The target was a DinB family protein from Flavobacteriaceae. Its binding site lay across helices near the two ends of the chain, a largely nonpolar surface with lysines at one edge.

Target sequence: MDYLFTILIQNRKLLYAILRKTRTEDLFVIPDGFRNHLYWNIAHVVVTQQLITYGLSDLPLKVPPDWVKRYAKGTVPDNEAVPDSEITQLEELLLATIEQTREDFRNGIFKTYKAYTTSTGVRLGSLEEALAFNVYHEGLHLGAVLALKKAINA

Starting minibinder, 63 residues: QDDMDMVLNMFEKNAKPPNPLALKALLGIVQFFEANLDMTPKQRKKLKAIKKTLEKRIKEAEQ

Structure prediction before any mutation:
């Protein structure tokens, strides 16, 4: 299990670096051929990790509740400006959410898991299966972020 | 280019652990990158090498 958290943490560090080094206006550009932007993808990995771990374990999420409405699967960016205070909070939560989940896993906080089948047909029947899927899912969104960066800089 | 190189270095670093679940998750990401992302020929060669390492390590872990 430690290797799944190692990969997740390293992936989150890359997303954190991209979030911090990207000009604020570029975070919200939706290039031709894309349905969303850099910021949505980064926030989406944080929200989804919380939903498939804490949410499906009947535990409180560690992210602001309105982020689920804005960044969960099936959402698209709206035209509302994201305040700098939220961007700062996302920077903090990128690492903090994975570190907290690692600590909670080690302390036996996750007791039950509601079985769930993802839109791609992957069944999550345990927290361990959810963590493995999450590694894959966050990697896909890292790929989307890299593709967006290339398109924005074209 | 720097970002893709950093990502590929991270994949390469993590292709070594004996945990088959982590190796399989990473292989899924690598296959997605190979099929869907633009990268330089040098980067694509490195991704292919990482893929081969993951496949070998998964096979070893299953024996």
């Amino acid at each position: 299990m430690d290797y799944l958290f190692t990969i997740l943490i390293q992936n989150r560090k890359l997303l954190y670096a991209i979030l911090r080094k990207t000009r604020t206006e570029d975070l919200f550009v939706i290039p031709d051929g894309f349905r969303n932007h850099l910021y949505w993808n980064i926030a989406h990995v944080v929200v989804t990790q919380q939903l498939i771990t804490y949410g499906l374990s009947d535990l409180p999420l560690k992210v602001p509740p309105d982020w689920v409405k804005r960044y969960a699967k099936g959402t698209v960016p709206d035209n509302e400006a994201v305040p700098d205070s939220e961007i700062t909070q996302l920077e903090e939560l990128l690492l903090a959410t994975i570190e907290q989940t690692r600590e909670d896993f080690r302390n036996g906080i996750f007791k039950t898991y509601k079985a769930y089948t993802t839109s791609t047909g992957v069944r999550l029947g345990s927290l361990e299966e959810a963590l493995a899927f999450n590694v894959y899912h966050e990697g896909l969104h890292l790929g989307a972020v890299l593709a967006l960066k290339k398109a924005i800089n074209a | 280019q720097d970002d893709m190189d950093m990502v590929l270095n991270m994949f390469e670093k993590n292709a070594k652990p004996p945990n088959p679940l982590a190796l399989k998750a990473l292989l899924g990401i690598v296959q997605f990158f190979e099929a869907n992302l633009d990268m330089t020929p040098k980067q694509r060669k490195k991704l292919k090498a990482i893929k081969k390492t993951l496949e070998k390590r998964i096979k070893e872990a299953e024996q």

The binder faced this site with its first two helices and the loop following each. All structures and effects on binding described here were a model's predictions, presumably reasonable but not measured. Each variant was made from the best design so far, called the template, and compared with it.

The first variant was I29F/D38S. Binder Ile29, in helix 2, lay against target Val135, Tyr136 and Gly139, while the loop residue Asp38 formed a salt bridge with target Lys150. The pair was expected to reduce affinity greatly, and the binder could not be placed reliably. Crowding by the ring, loss of the charge pair, or both may have been responsible.

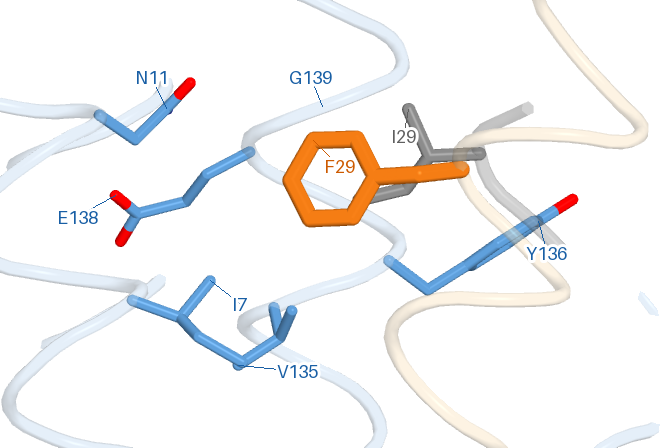
I29F, with the old side chain in gray, the new one in orange and target residues, including Val135, Tyr136 and Gly139, in blue. Dashes in these pictures mark polar contacts in a single prediction; the discussion ignores those that don't recur across predictions.

L37Y changed a binder leucine that touched target Gly143 from the loop after helix 2. It was expected to reduce affinity. No dependable binding mode emerged, perhaps because a rigid, bulky ring fitted poorly against the backbone exposed at the glycine.

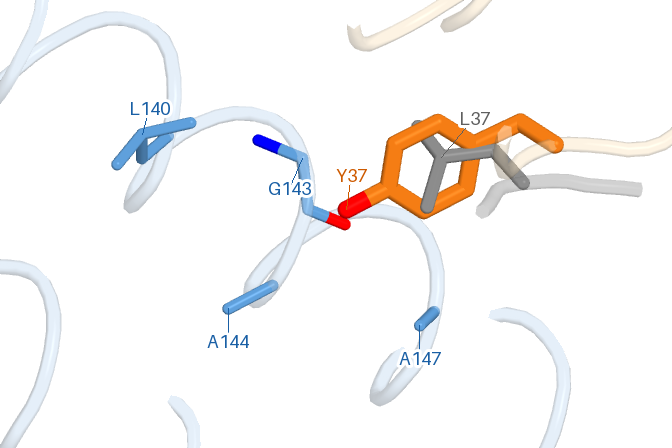
L37Y beside target Leu140, Gly143, Ala144 and Ala147.

F32Y added a hydroxyl to a helix 2 ring resting on target Leu140. Predicted affinity was essentially unchanged, and the edit was not kept. Tyr32 retained the contact, suggesting that either ring served, although binder Met10 lost touch with target Asn11.

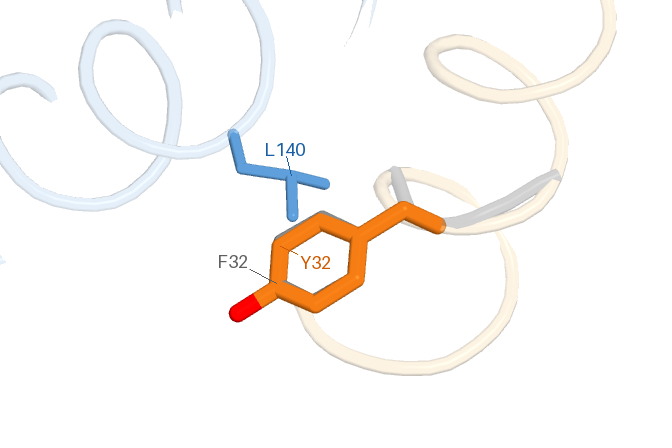
F32Y beside target Leu140.

In A25F, a helix 2 alanine facing target Val135 became phenylalanine. This was expected to reduce affinity sharply. The complex was left uncertain, probably because a space suited to a methyl group could not hold a ring.

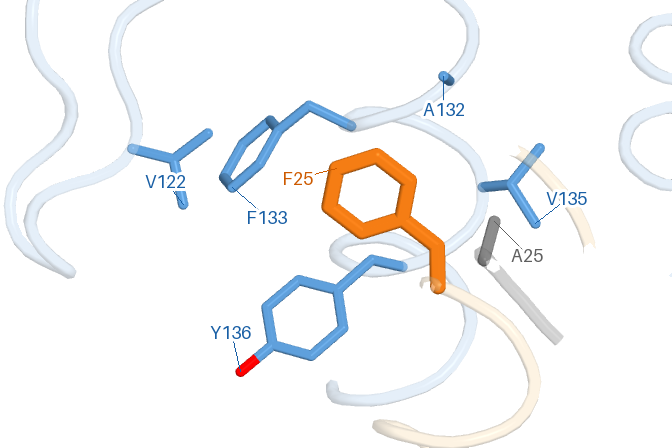
A25F with target Ala132, Val135 and Tyr136.

V7P/L21M altered both binder helices: Val7 had contacted target Leu14, Leu142 and Leu146, and Leu21 had met target Leu4, Glu128 and Ala132. Together the edits were expected to reduce affinity greatly, and no trustworthy contacts could be assigned. Proline, lacking a backbone amide hydrogen, may have disrupted helix 1, but its effect was not isolated.

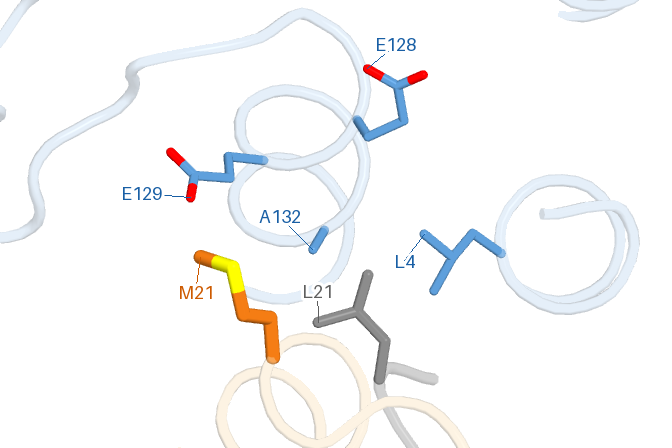
L21M with target Leu4, Glu128, Glu129 and Ala132.

N14L replaced a helix 1 asparagine that touched target Ile7 and hydrogen-bonded to target Gln10. The edit was expected to enhance affinity, and the variant became the template. The new leucine lay against target Tyr3, Ile7 and Gln10, with a backbone hydrogen bond to Tyr3. Added nonpolar burial apparently outweighed losing the Gln10 hydrogen bond and the packing of binder Pro18 and Asp38 against target Tyr3 and Lys150, respectively.

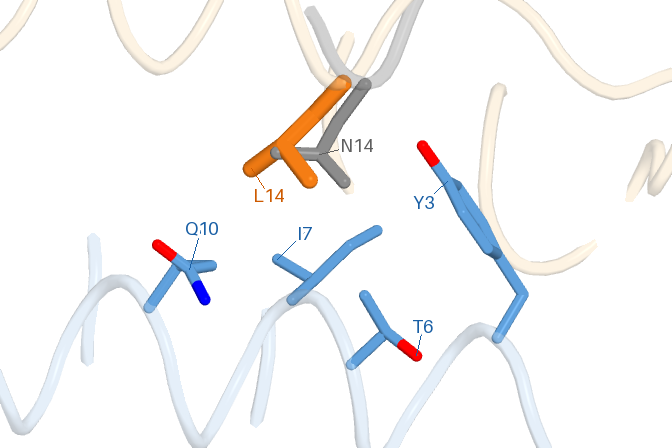
N14L with target Tyr3, Thr6, Ile7 and Gln10.

P17I changed a proline that touched target Tyr3 from the loop between the binder's first two helices. It was expected to enhance affinity greatly and was carried forward with N14L. Ile17 reached both Tyr3 and Ile7 of the target, plausibly covering this hydrophobic patch more fully. Binder Pro18, Leu21 and Phe33 gained contacts with target Tyr3, Leu4 and Leu142, respectively, while binder Leu14 lost its hydrogen bond to Tyr3 and binder Ala22 parted from Leu4.

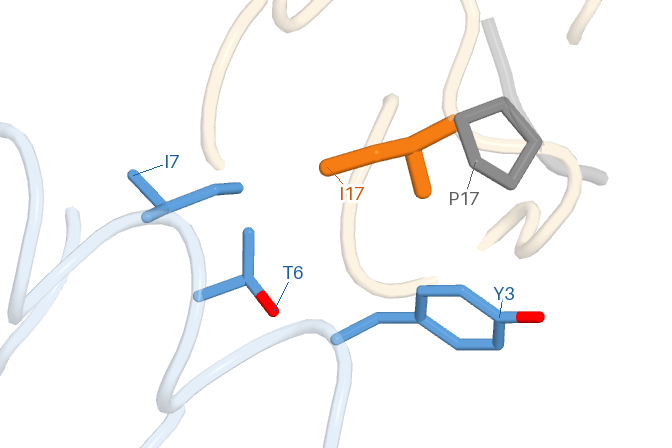
P17I with target Tyr3, Thr6 and Ile7.

F33L/L37I edited binder Phe33, which spanned target Leu142, Gly143 and Leu146 from helix 2, and binder Leu37, which shared Gly143. The combination was expected to reduce affinity substantially. Ile37 still met Gly143, but Leu33 only grazed Gly143 and Leu146, and contacts shifted along helix 1. Loss of the broad ring over the glycine was a likely cause, though neither edit was tested alone.

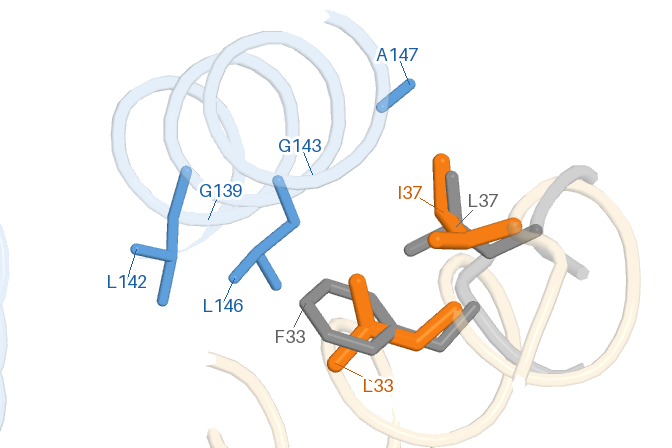
F33L/L37I with target Leu142, Gly143 and Leu146.

V7F enlarged the helix 1 valine that now sat against target Leu142 and Leu146. Affinity was expected to fall steeply, and the binder found no convincing placement. The space beside these leucines was probably too tight for an aromatic ring.

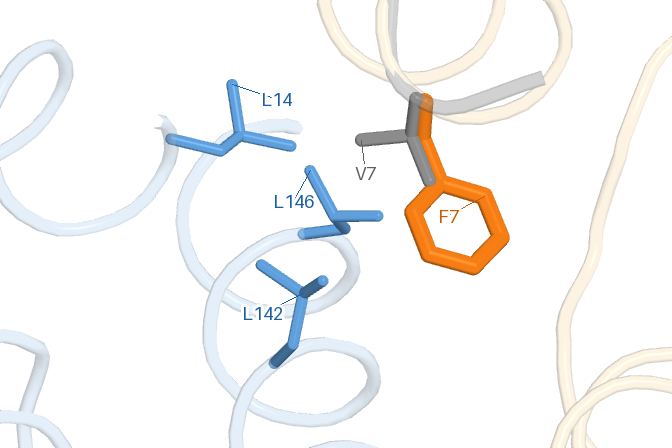
V7F with target Leu14, Leu142 and Leu146.

I17W put tryptophan in place of the loop isoleucine bridging target Tyr3 and Ile7. It was expected to reduce affinity greatly, with the interface left unresolved. The earlier gain here therefore seemed to depend on size and shape as well as hydrophobicity.

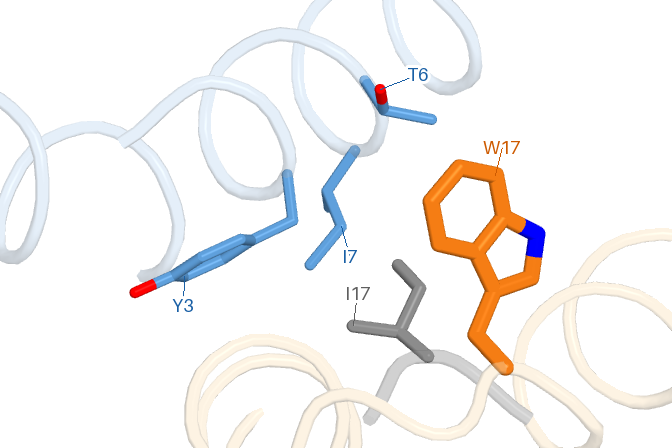
I17W with target Tyr3, Thr6 and Ile7.

I29T introduced a smaller, polar side chain where the binder met target Val135, Tyr136 and Gly139. A large reduction in affinity was expected. Thr29 kept only the Gly139 contact, suggesting that isoleucine's nonpolar reach to the other residues mattered.

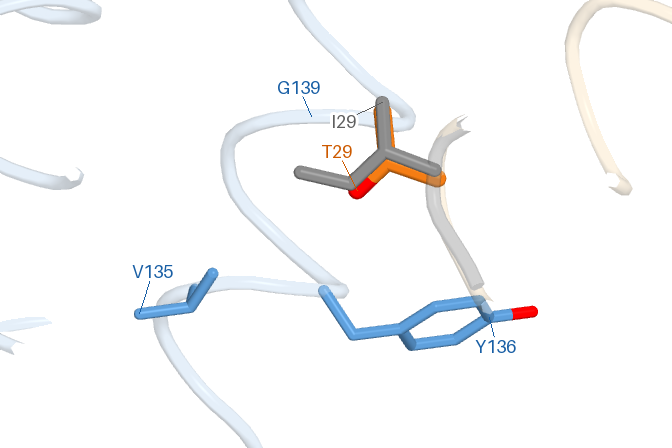
I29T with target Val135, Tyr136 and Gly139.

L14P/L37V replaced two binder leucines, the first touching target Ile7 and Gln10 and the second target Gly143. The variant was expected to reduce affinity severely and yielded no reliable arrangement. Proline may have distorted helix 1, and valine may have been too short, but their effects could not be separated.

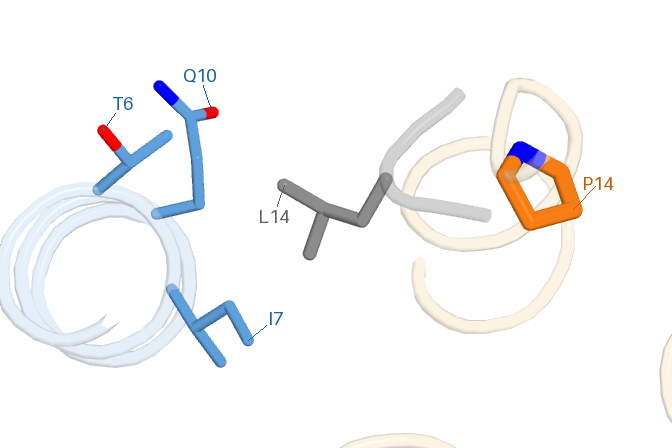
L14P, overlaid on the template's pose, with target Thr6, Ile7 and Gln10.

P18A/A25V changed the binder's loop proline beside target Tyr3 and its helix 2 alanine beside target Val135. These edits were expected to reduce affinity greatly. Although Val25 added a contact with target Tyr136, Ala18 scarcely reached Tyr3, and binder Ile17 lost target Ile7. Either a loosened loop or a valine wedged between the helices could have accounted for the result.

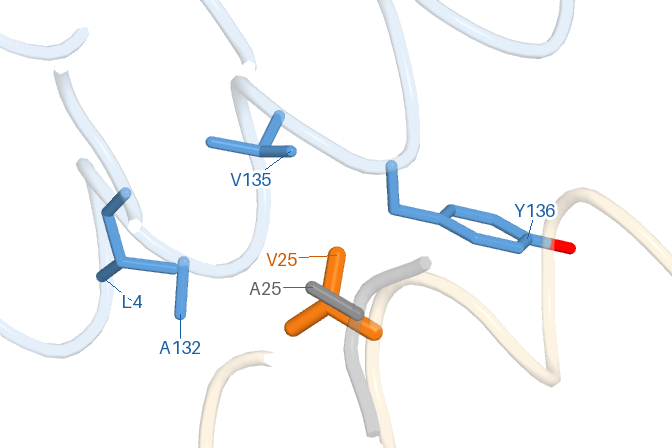
A25V with target Leu4, Ala132, Val135 and Tyr136.

F32Y was then made in the current template, where binder Phe32 still leaned on target Leu140. It was expected to leave affinity about the same and was not adopted. Tyrosine preserved the contact, its hydroxyl apparently adding nothing.

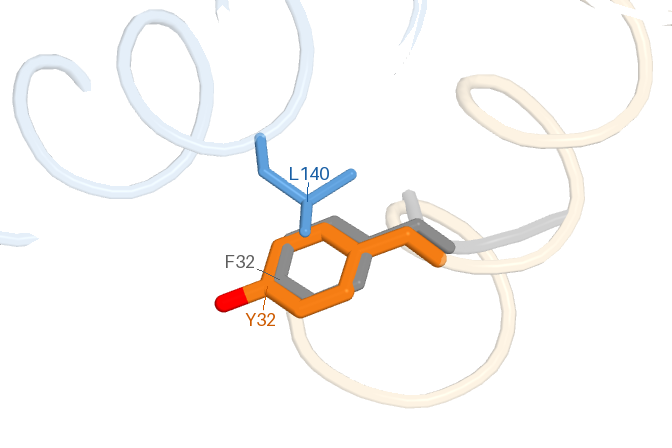
F32Y next to target Leu140.

P18L exchanged the loop proline contacting target Tyr3 for leucine. This single edit was expected to reduce affinity sharply, and the binder's position became uncertain. Proline's restricted backbone may have held the loop in shape, which would also fit the variant containing P18A.

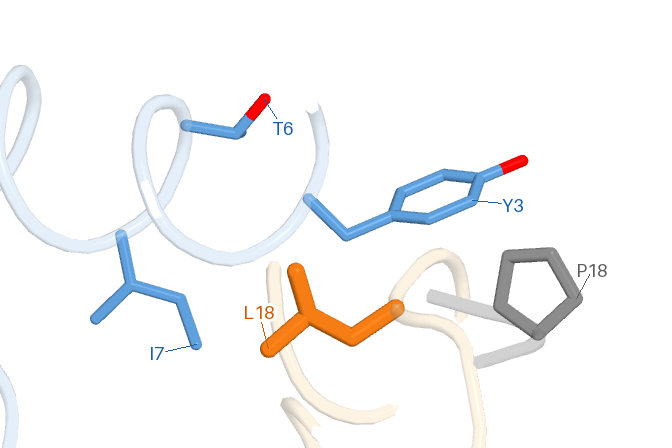
P18L, overlaid on the template's pose, with target Tyr3, Thr6 and Ile7.

M10I placed a branched side chain where a helix 1 methionine touched target Gln10 and Leu14. No appreciable change in affinity was expected, so the template kept methionine. Ile10 had the same partners, and binder Phe11 gained a contact with target Leu142. Either nonpolar side chain seemed adequate here.

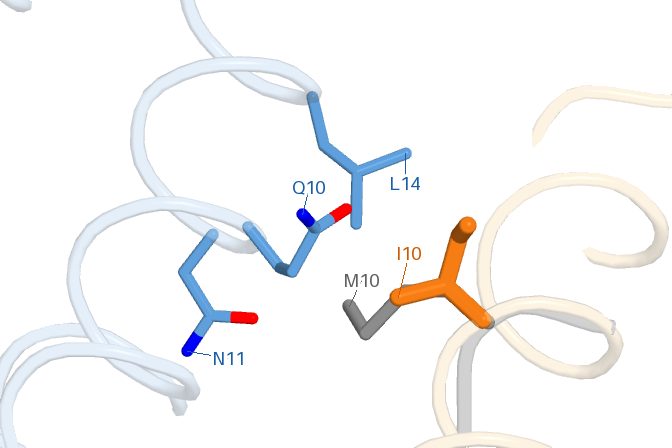
M10I with target Gln10, Asn11 and Leu14.

N19D/L37M edited two binder loops, where Asn19 touched target Tyr3 and Leu37 touched target Gly143. The pair was expected to enhance affinity, and both edits entered the template. Asp19 stayed against Tyr3, Met37 reached target Leu146 as well as Gly143, and binder Asp38 regained its salt bridge with target Lys150. Flexible methionine may have followed the helix surface better, but the gain could not be assigned to either edit alone.

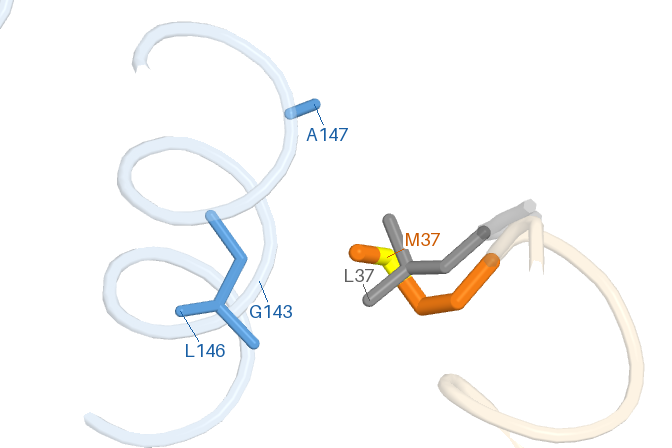
L37M with target Gly143, Leu146 and Ala147.

A22I enlarged a helix 2 alanine adjoining target Tyr3. It was expected to reduce affinity greatly. No well-defined complex was predicted, possibly because the branched side chain prevented close approach to the target's first helix.

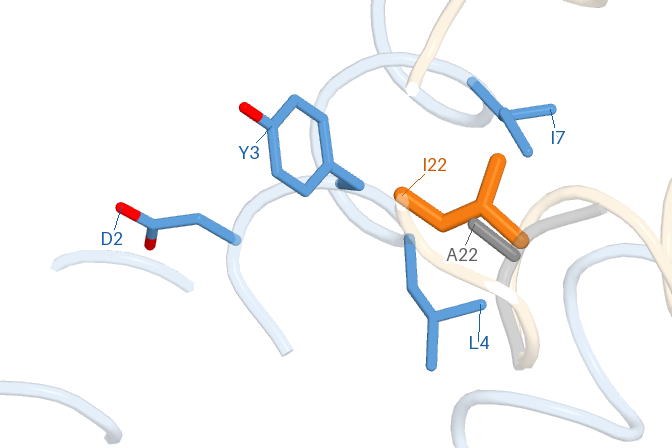
A22I, overlaid on the template's pose, with target Tyr3, Leu4 and Ile7.

The best design overall was N14L/P17I/N19D/L37M. Its interface was predicted with confidence, and together its edits were expected to enhance affinity greatly over the starting binder.

Final sequence: QDDMDMVLNMFEKLAKIPDPLALKALLGIVQFFEANMDMTPKQRKKLKAIKKTLEKRIKEAEQ

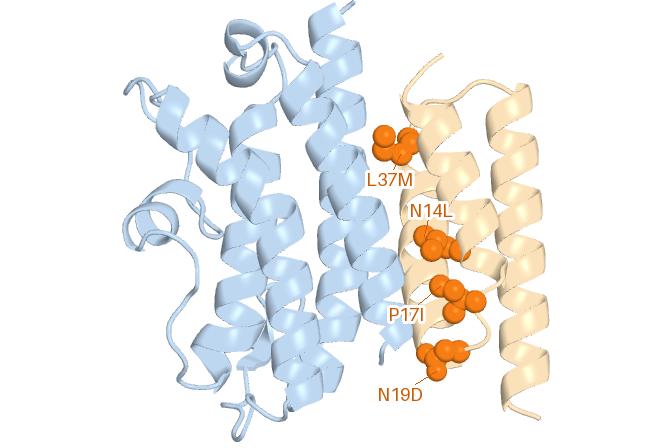
The whole final complex, with the target in pale blue, the binder in pale orange and side chains that differ from the start as orange spheres.

Against this target, the predictions favored closely fitted nonpolar side chains over two patches. At target Tyr3 and Ile7, the clearest gains came from medium aliphatic residues, binder Leu14 and Ile17, with Pro18 retained beside them. Along the target helix from Val135 to Leu146, the predictions favored binder Val7 and Ile29 and, less certainly, the ring of Phe33. Binder Met37 and Asp19 were favored as a pair, while position 10 accepted methionine or isoleucine and position 32 phenylalanine or tyrosine. At the edge, binder Asp3 paired with target Lys21 and Lys149, and binder Asp38 with target Lys150, although the value of these salt bridges was never isolated.

The predictions disfavored bulky replacements for binder Ala22 and Ala25, the aromatic residues tried at positions 7, 17 and 37, and a small polar residue at 29. Prolines in helix 1 also looked unfavorable, though they were tried only alongside other edits. Added hydrophobic surface appeared to help only where it fitted the available space.